Antibody mutations against a DUF2442 domain-containing protein

The target is a DUF2442 domain-containing protein from Francisellaceae.

Target sequence: MYWDIKKVNYKQHLKLEVEFVDGLKGDVCFAIDNLRGVFEPLKNTAEFKKFFIGNGHTIVWDCGVDVAPDRLHKDIKNKGVCIL

Starting antibody Fv, numbered sequentially along each chain: VH: EVQLQESGPSLVKPSQTLSLTCSVTGDSVSVDEYSWIRKFPGNKLEYMGYILYDDETLYHPSLKSRISITRDTSKNQYYLQLNSVTTEDTATYYCARDELQYWGQGTSVTVSS VL: DIVLTQSPATLSVTPGDSVSLSCRASQSVGLELHWYQQKSHESPRLLIKYTDMSLSGIPSRFSGSGSGTDFTLSINSVETEDFGMYFCQQDKDIIATFGGGTKLEIK

Predicted structure:
């Protein structure tokens, strides 16, 4: 899919830069107050840095959390940033 | 309830090192970002930098040669060290956490002979 | 550094007026712009994150809007406790920067 994730870079705490296979690029920012439930471990910097691109071309963390690339792509295309 | 309090000298001489402490209470151990900000006379705010739980730091480029932010997690304290101060470093210094959501009360520092 | 220019520098109003405070960025910050209130002898208080996300406990009369380089903090029906300084802050780039502030004062 054109929203498949090609590359993810750590920018700073709670912020990633994402590049999609269609060349779209932008930031994903995590609002700390939204990191609840299964996302709670991502408040910890060490856990937040343990991301990788999973088999489904999504962002996956070692703690088992993932984020859907289609929302990321939509928000970045329309607004230049996705705030989760 | 998270509370932050800055402490340290109110007067420092030029060319000396300014050392400040941020003491944190009201425990929220799942968050590990602490920042230092200063407010100059005339209400100008400057972000100085942060430290994370894994000791990753980020510093304002204009301060990078003189600044150090460190911590002691056993004391729940975070530290600012600013070397070689001048009168232009006179400011109110704040510590903050959680993406600048919680701020200390600030401590006034004057750099003067 | 991304420069944030706030206008007006001072805004004089009567309680009950509705006002808009402007923040303009020297380059796009997307939605990564935040608003603070600082009253005399107090620390800054975060009001709005990410352009329009109000923090818990912030009165509903405060709202944010904008994107890219042009941002607005709106206060509907100003109350006497709202007088003070208002700062915008961006963290799009590696180094956060603040605007110069707008003083909201009684007319």
């Amino acid at each position: 899919m054109y929203w498949d994730i090609k590359k993810v870079n750590y920018k700073q705490h709670l912020k990633l830069e994402v590049e999609f296979v269609d060349g779209l690029k932008g930031d994903v920012c995590f609002a700390i107050d939204n990191l609840r439930g299964v996302f709670e471990p991502l408040k910890n910097t060490a856990e937040f840095k343990k991301f990788f691109i999973g088999n489904g071309h999504t962002i996956v963390w070692d703690c088992g959390v993932d984020v859907a690339p289609d929302r990321l792509h939509k928000d970045i295309k329309n607004k230049g940033v996705c705030i989760l | 309830e998270v509370q932050l309090q800055e402490s340290g000298p109110s007067l420092v001489k030029p060319s000396q090192t300014l050392s400040l402490t941020c003491s944190v209470t009201g425990d929220s151990v799942s968050v590990d970002e602490y920042s230092w900000i200063r407010k100059f006379p005339g209400n100008k705010l400057e972000y100085m930098g942060y430290i994370l739980y894994d000791d990753e730091t980020l510093y304002h480029p204009s301060l990078k040669s003189r600044i150090s932010i460190t911590r002691d997690t056993s004391k729940n304290q975070y530290y600012l060290q600013l070397n070689s101060v001048t009168t232009e470093d006179t400011a109110t210094y704040y510590c903050a956490r959680d993406e600048l959501q919680y701020w200390g009360q600030g401590t006034s520092v004057t750099v003067s002979s | 550094d991304i420069v944030l220019t706030q206008s007006p520098a001072t805004l004089s109003v009567t309680p009950g007026d509705s006002v808009s405070l402007s923040c303009r960025a020297s380059q796009s910050v997307g939605l990564e712009l935040h608003w603070y209130q600082q009253k005399s002898h107090e620390s800054p208080r975060l009001l709005i994150k990410y352009t329009d996300m109000s923090l818990s406990g912030i009165p509903s009369r405060f709202s944010g809007s904008g994107s890219g380089t042009d941002f607005t903090l709106s206060i509907n029906s100003v109350e006497t406790e709202d007088f003070g300084m208002y700062f915008c802050q961006q963290d799009k780039d590696i180094i956060a920067t603040f605007g110069g502030g707008t003083k909201l004062e009684i007319k």

All structures and binding effects below are computed by a model, and none is an experimental result.

Step 1. Heavy-chain Y53G, in CDR-H2, is predicted to strengthen binding greatly. Tyrosine and glycine both only graze target T45, but heavy-chain Y50 now rests against target H13 and hydrogen bonds to its backbone. Removing the ring may let the loop settle more favorably. This variant becomes the baseline, the design on which the next mutation is made and judged.

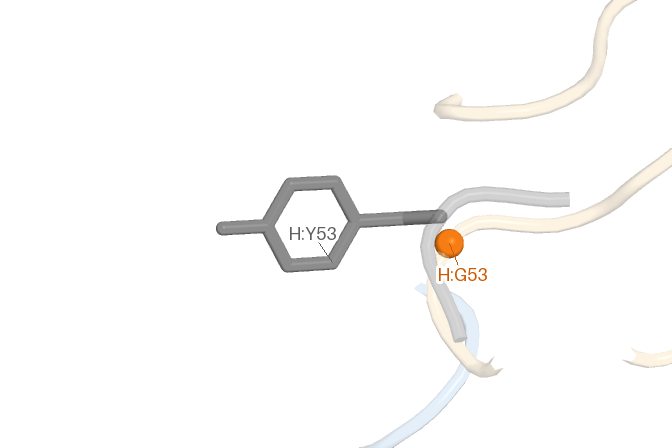
Heavy-chain Y53G, with the old side chain gray and the new orange; target residues, blue in the close-ups, are too distant to appear here. Each close-up shows one of several predicted models, with close polar atoms joined by dashes; the description keeps to bonds found in a majority of the models.

Step 2. With heavy-chain D54L, the antibody is less likely to bind, by the model. Aspartate touches target T45 and forms a salt bridge with K49, whereas leucine lies against A46 and cannot pair with a charge. Heavy-chain Y50 also lets go of target H13, and heavy-chain E56 loses its hydrogen bond to target Y10. This site appears to suit an acid, and D54 stays.

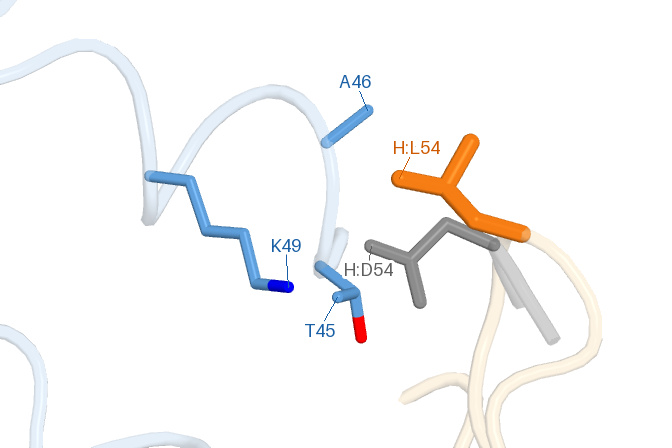
Heavy-chain D54L beside target T45, A46 and K49.

Step 3. Heavy-chain G53F is predicted to weaken binding. Phenylalanine makes no more of target T45 than glycine does, while heavy-chain Y50 loses its packing against target H13 and light-chain M53 leaves target A31. As with the original tyrosine, a ring here seems to disturb other contacts without adding its own. Glycine is retained.

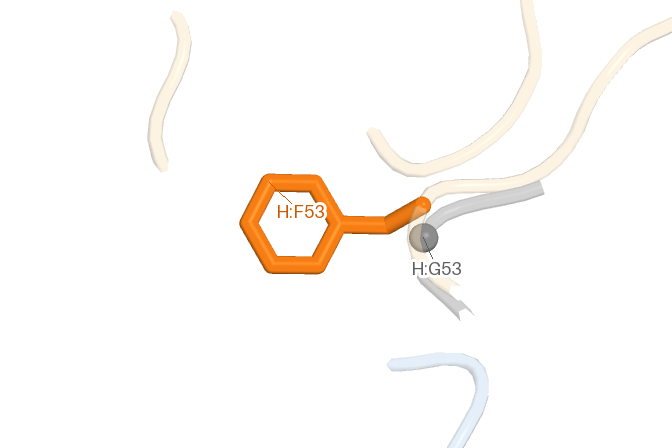
Heavy-chain G53F, with no target residue near enough to draw.

Step 4. Heavy-chain G53R with light-chain L31Y/K92L makes binding far less likely, by the model. In the baseline, light-chain L31 nestles against target K79, V81 and I83, and light-chain K92 pairs with target D27. The variant cannot be placed reliably on the target, so its contacts offer no explanation. It is discarded.

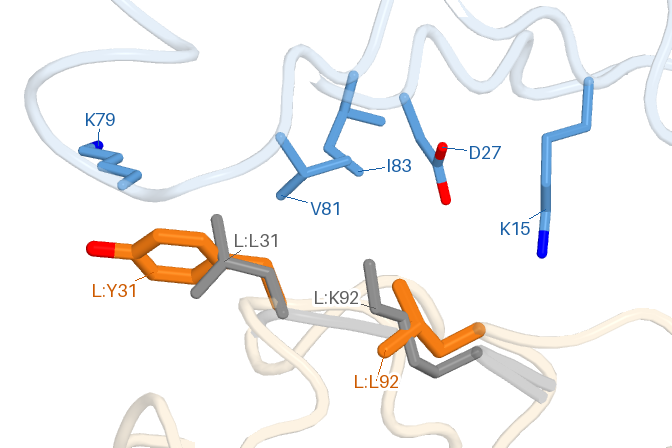
Light-chain L31Y/K92L, overlaid on the earlier pose, with target K15, D27, K79, V81 and I83.

Step 5. Heavy-chain D32G with light-chain G30T/D91Q is predicted to strengthen binding. In CDR-H1, glycine gives up the aspartate's hydrogen bonds to target T45, but the backbones of heavy-chain V31 and G53 now bond to that residue. V31 also shifts from target I32 and K43 to N44. Light-chain T30 reaches target G80 and V81, where glycine had no lasting contact, and light-chain Q91 preserves a backbone hydrogen bond to target K15. Either the rearranged loop or the added packing could help. All three mutations enter the baseline.

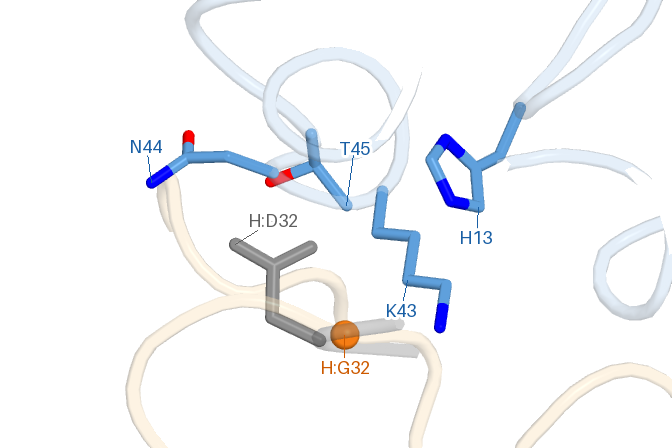
Heavy-chain D32G with target H13, K43, N44 and T45.

Step 6. Heavy-chain L52I/G53S with light-chain T30L is predicted to weaken binding sharply. Isoleucine still covers target H13 and T45, leucine still meets G80 and V81, and serine hydrogen bonds to T45. However, heavy-chain V31 and D54 lose their backbone bonds to target T45, and light-chain K92 loses its salt bridge with target D27. Conservative changes can apparently disrupt neighbors while keeping their own contacts. The baseline stands.

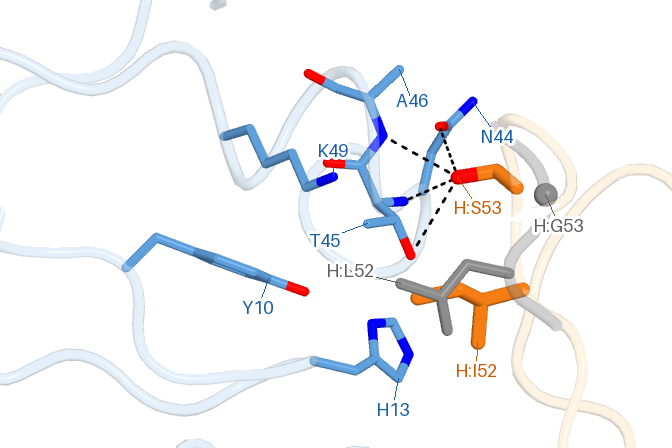
Heavy-chain L52I/G53S with target Y10, H13, N44, T45, A46 and K49.

Step 7. Heavy-chain V31N/E99Q with light-chain E32Q yields an antibody more likely to bind, by the model. Light-chain E32 pairs with target K15 but sits near the like charge of D27, while neutral glutamine hydrogen bonds to both. In CDR-H3, Q99 keeps the contacts with target L14 and I32 and adds a bond to the F30 backbone. Heavy-chain N31 stays against target N44 and bonds to the T45 backbone. Amides both donate and accept hydrogen bonds, which plausibly suits these sites and offsets the lost salt bridges to target K15 and, from light-chain K92, to D27. The three mutations are carried forward together.

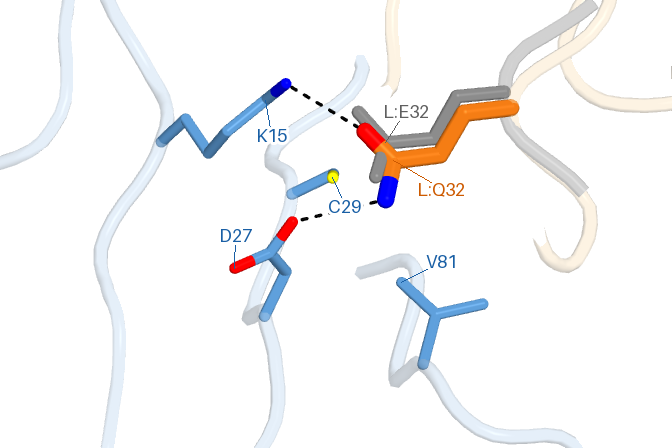
Light-chain E32Q with target K15, D27, C29 and V81.

Step 8. For heavy-chain N31T/E56Q with light-chain Y50V, the model predicts weaker binding. The antibody adopts a different pose, with heavy-chain T31 near target N9 and K11. Heavy-chain Q56 meets target T45 instead of Y10 and K49, and light-chain V50 touches target F52, whereas tyrosine covered C29, A31 and I83. Losing a salt bridge and a broad aromatic surface may undermine the original pose. None of these is kept.

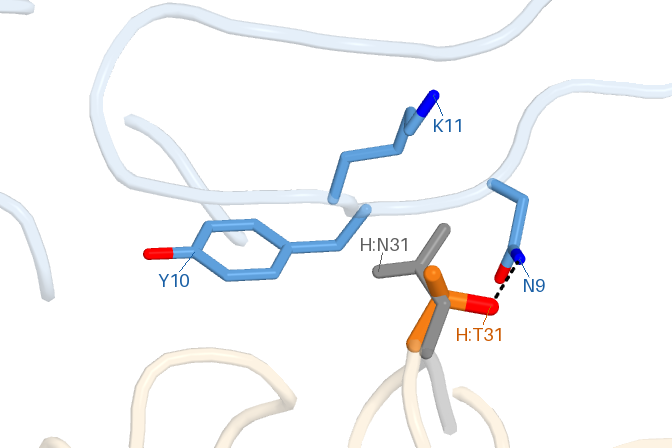
Heavy-chain N31T with target N9, Y10 and K11, the old binder overlaid on the new pose.

Step 9. Heavy-chain Q101M with light-chain Q32N/K49S is predicted to weaken binding. Target D33 loses both its hydrogen bond from heavy-chain Q101 and its salt bridge from light-chain K49, a framework residue, and methionine merely rests against it. Light-chain N32, shorter than glutamine, no longer bonds to target K15 and D27. Either loss of polar partners could account for the result, and the baseline is unchanged.

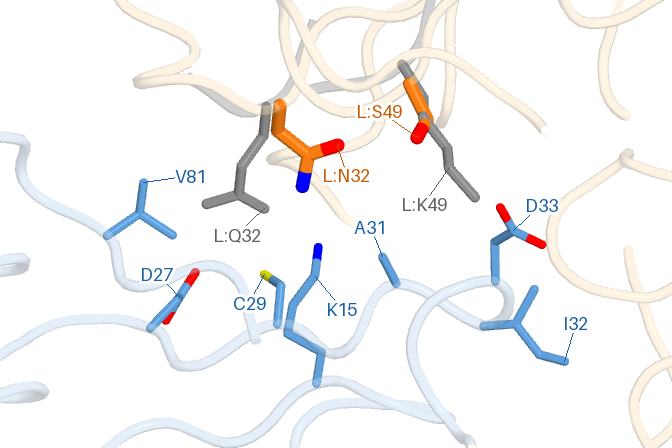
Light-chain Q32N/K49S with target K15, D27, C29, A31, I32, D33 and V81.

Step 10. Light-chain L31E, in CDR-L1, is predicted to weaken binding greatly. Leucine fits against target K79, V81 and I83, but glutamate touches only K79 and forms no salt bridge with it. This lone mutation suggests that the nonpolar patch matters more than the nearby positive charge. Leucine stays.

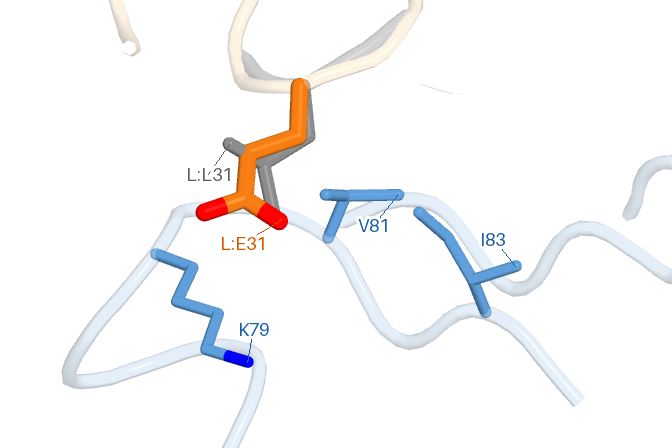
Light-chain L31E with target K79, V81 and I83.

Step 11. By the model, heavy-chain N31V/L52E with light-chain T30S is less likely to bind. Heavy-chain E52 gains hydrogen bonds to target Y10 and the H13 backbone, plus a salt bridge with K49. Yet heavy-chain Y50 leaves target H13, and heavy-chain positions 31 and 54 stop bonding to target T45. Light-chain S30 keeps the threonine's contacts. The new polar bonds may not repay the lost ones and the cost of shedding water from a charge. The variant is dropped.

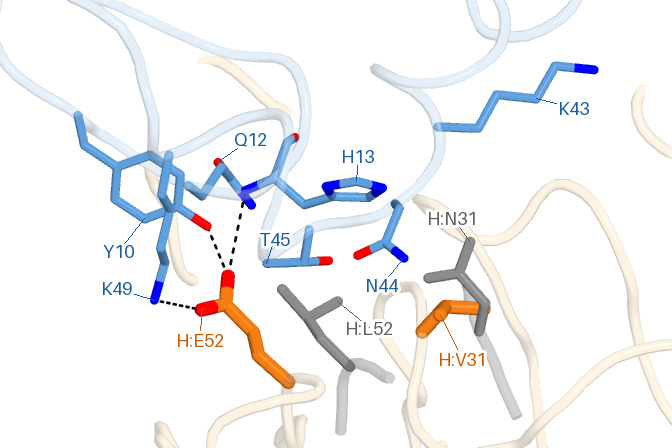
Heavy-chain N31V/L52E with target Y10, Q12, H13, K43, N44, T45 and K49.

Step 12. Heavy-chain L52M/G53N with light-chain L31N is predicted to weaken binding substantially. Methionine retains the leucine's contacts, and heavy-chain N53 bonds to target N44 and T45. Meanwhile, heavy-chain N31 loses those same partners, and heavy-chain Y50 loses its bond to target H13. Light-chain N31 puts a polar group against target V81 and I83 and misses K79. Both sites are plausible culprits, and the baseline holds.

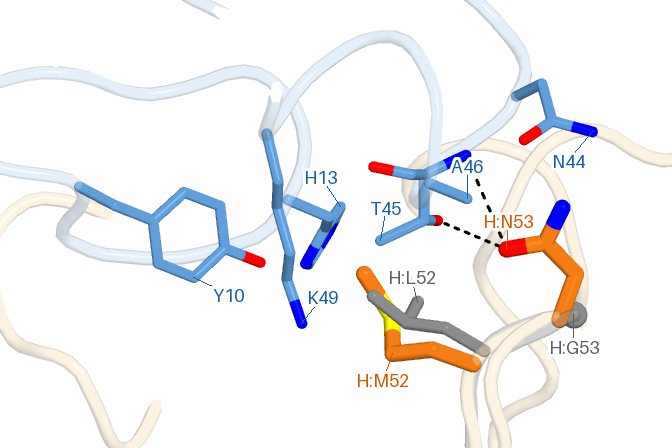
Heavy-chain L52M/G53N with target Y10, H13, N44, T45, A46 and K49.

Step 13. Heavy-chain L52M/L58G with light-chain I94K leaves the antibody much less likely to bind, by the model. Methionine now shifts from target T45 toward Y10 and Q12, while glycine removes the leucine's faint contact with Q12. Light-chain K94 gains a bond to the target K11 backbone, but heavy-chain Y50 detaches from target H13. Weaker support around that histidine may contribute. These mutations are set aside.

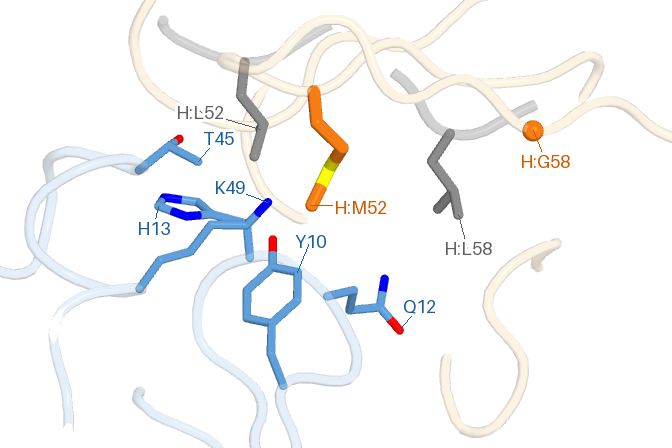
Heavy-chain L52M/L58G with target Y10, Q12, H13, T45 and K49.

Step 14. Heavy-chain Y50H/D98Y with light-chain I94K is predicted to weaken binding. The smaller histidine loses the tyrosine's packing and hydrogen bond at target H13, and heavy-chain E33 loses its packing there too. Heavy-chain Y98 meets target I32 as aspartate did, and light-chain K94 only brushes target K11 and Q12. The H13 site is the likeliest cause, although no variant isolates it. The baseline remains.

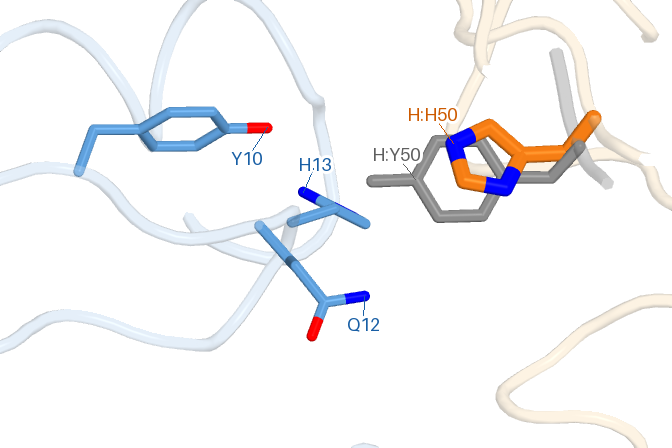
Heavy-chain Y50H with target Y10, Q12 and H13.

Step 15. Weaker binding is predicted for heavy-chain Q99I. Glutamine lies against target L14 and I32 and bonds to the backbone of F30 and I32, whereas isoleucine only skims H13 and L14. Heavy-chain Y50 also loses its bond to target H13. Despite its nonpolar neighbors, this position seems to need a long side chain with a polar tip, so Q99 is retained.

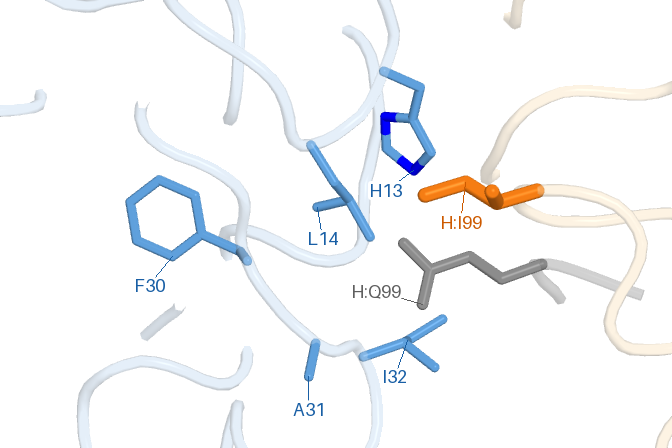
Heavy-chain Q99I with target H13, L14, F30, A31 and I32.

Step 16. Heavy-chain N31Y/G32L with light-chain Q32S is less likely to bind, by the model. The larger heavy-chain residues both reach target K43, and Y31 still engages N44 and T45. Light-chain S32, however, loses the glutamine's bonds to target K15 and D27 and its contact with V81. Shortening this side chain may again be costly, though the CDR-H1 changes could share the blame. The variant is not adopted.

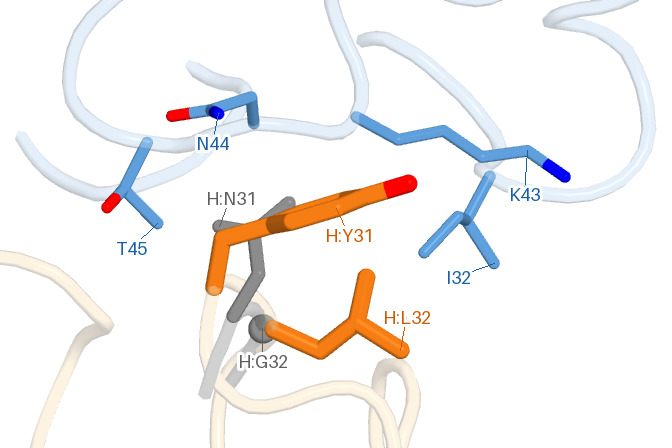
Heavy-chain N31Y/G32L with target I32, K43, N44 and T45.

The best design overall comes from step 7 and carries heavy-chain V31N/D32G/Y53G/E99Q and light-chain G30T/E32Q/D91Q. It is predicted to bind far more strongly than the starting antibody, with a confidently modelled interface.

Final sequence: VH: EVQLQESGPSLVKPSQTLSLTCSVTGDSVSNGEYSWIRKFPGNKLEYMGYILGDDETLYHPSLKSRISITRDTSKNQYYLQLNSVTTEDTATYYCARDQLQYWGQGTSVTVSS VL: DIVLTQSPATLSVTPGDSVSLSCRASQSVTLQLHWYQQKSHESPRLLIKYTDMSLSGIPSRFSGSGSGTDFTLSINSVETEDFGMYFCQQQKDIIATFGGGTKLEIK

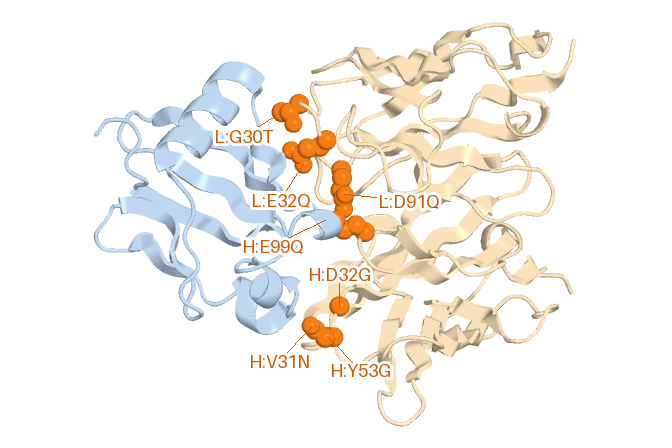
The final complex, with the target pale blue, the binder pale orange and side chains that differ from the start as orange spheres.

The predictions from single mutations favor nonpolar leucine at light-chain 31 against target V81 and I83, and an acid at heavy-chain 54 facing target K49. They also favor glutamine at heavy-chain 99, reaching the backbone of target F30 and I32, and glycine at heavy-chain 53.

The combined mutations give less direct support for the rest. On the heavy chain, the predictions favor Y50 and L52 against target H13, N31 and G32 beside target N44 and T45, and E56 at target Y10 and K49. On the light chain, they favor T30 on target G80 and V81, Q32 spanning target K15 and D27, and aromatic Y50 over target C29, A31 and I83. Target D33 appears to prefer polar partners, here heavy-chain Q101 and light-chain K49.

The model disfavors rings at heavy-chain 53, an acid at light-chain 31, and nonpolar replacements at heavy-chain 54 or 99. Shorter side chains at light-chain 32 also look unpromising, as do new hydrogen bonds that cost established contacts with target H13 or T45.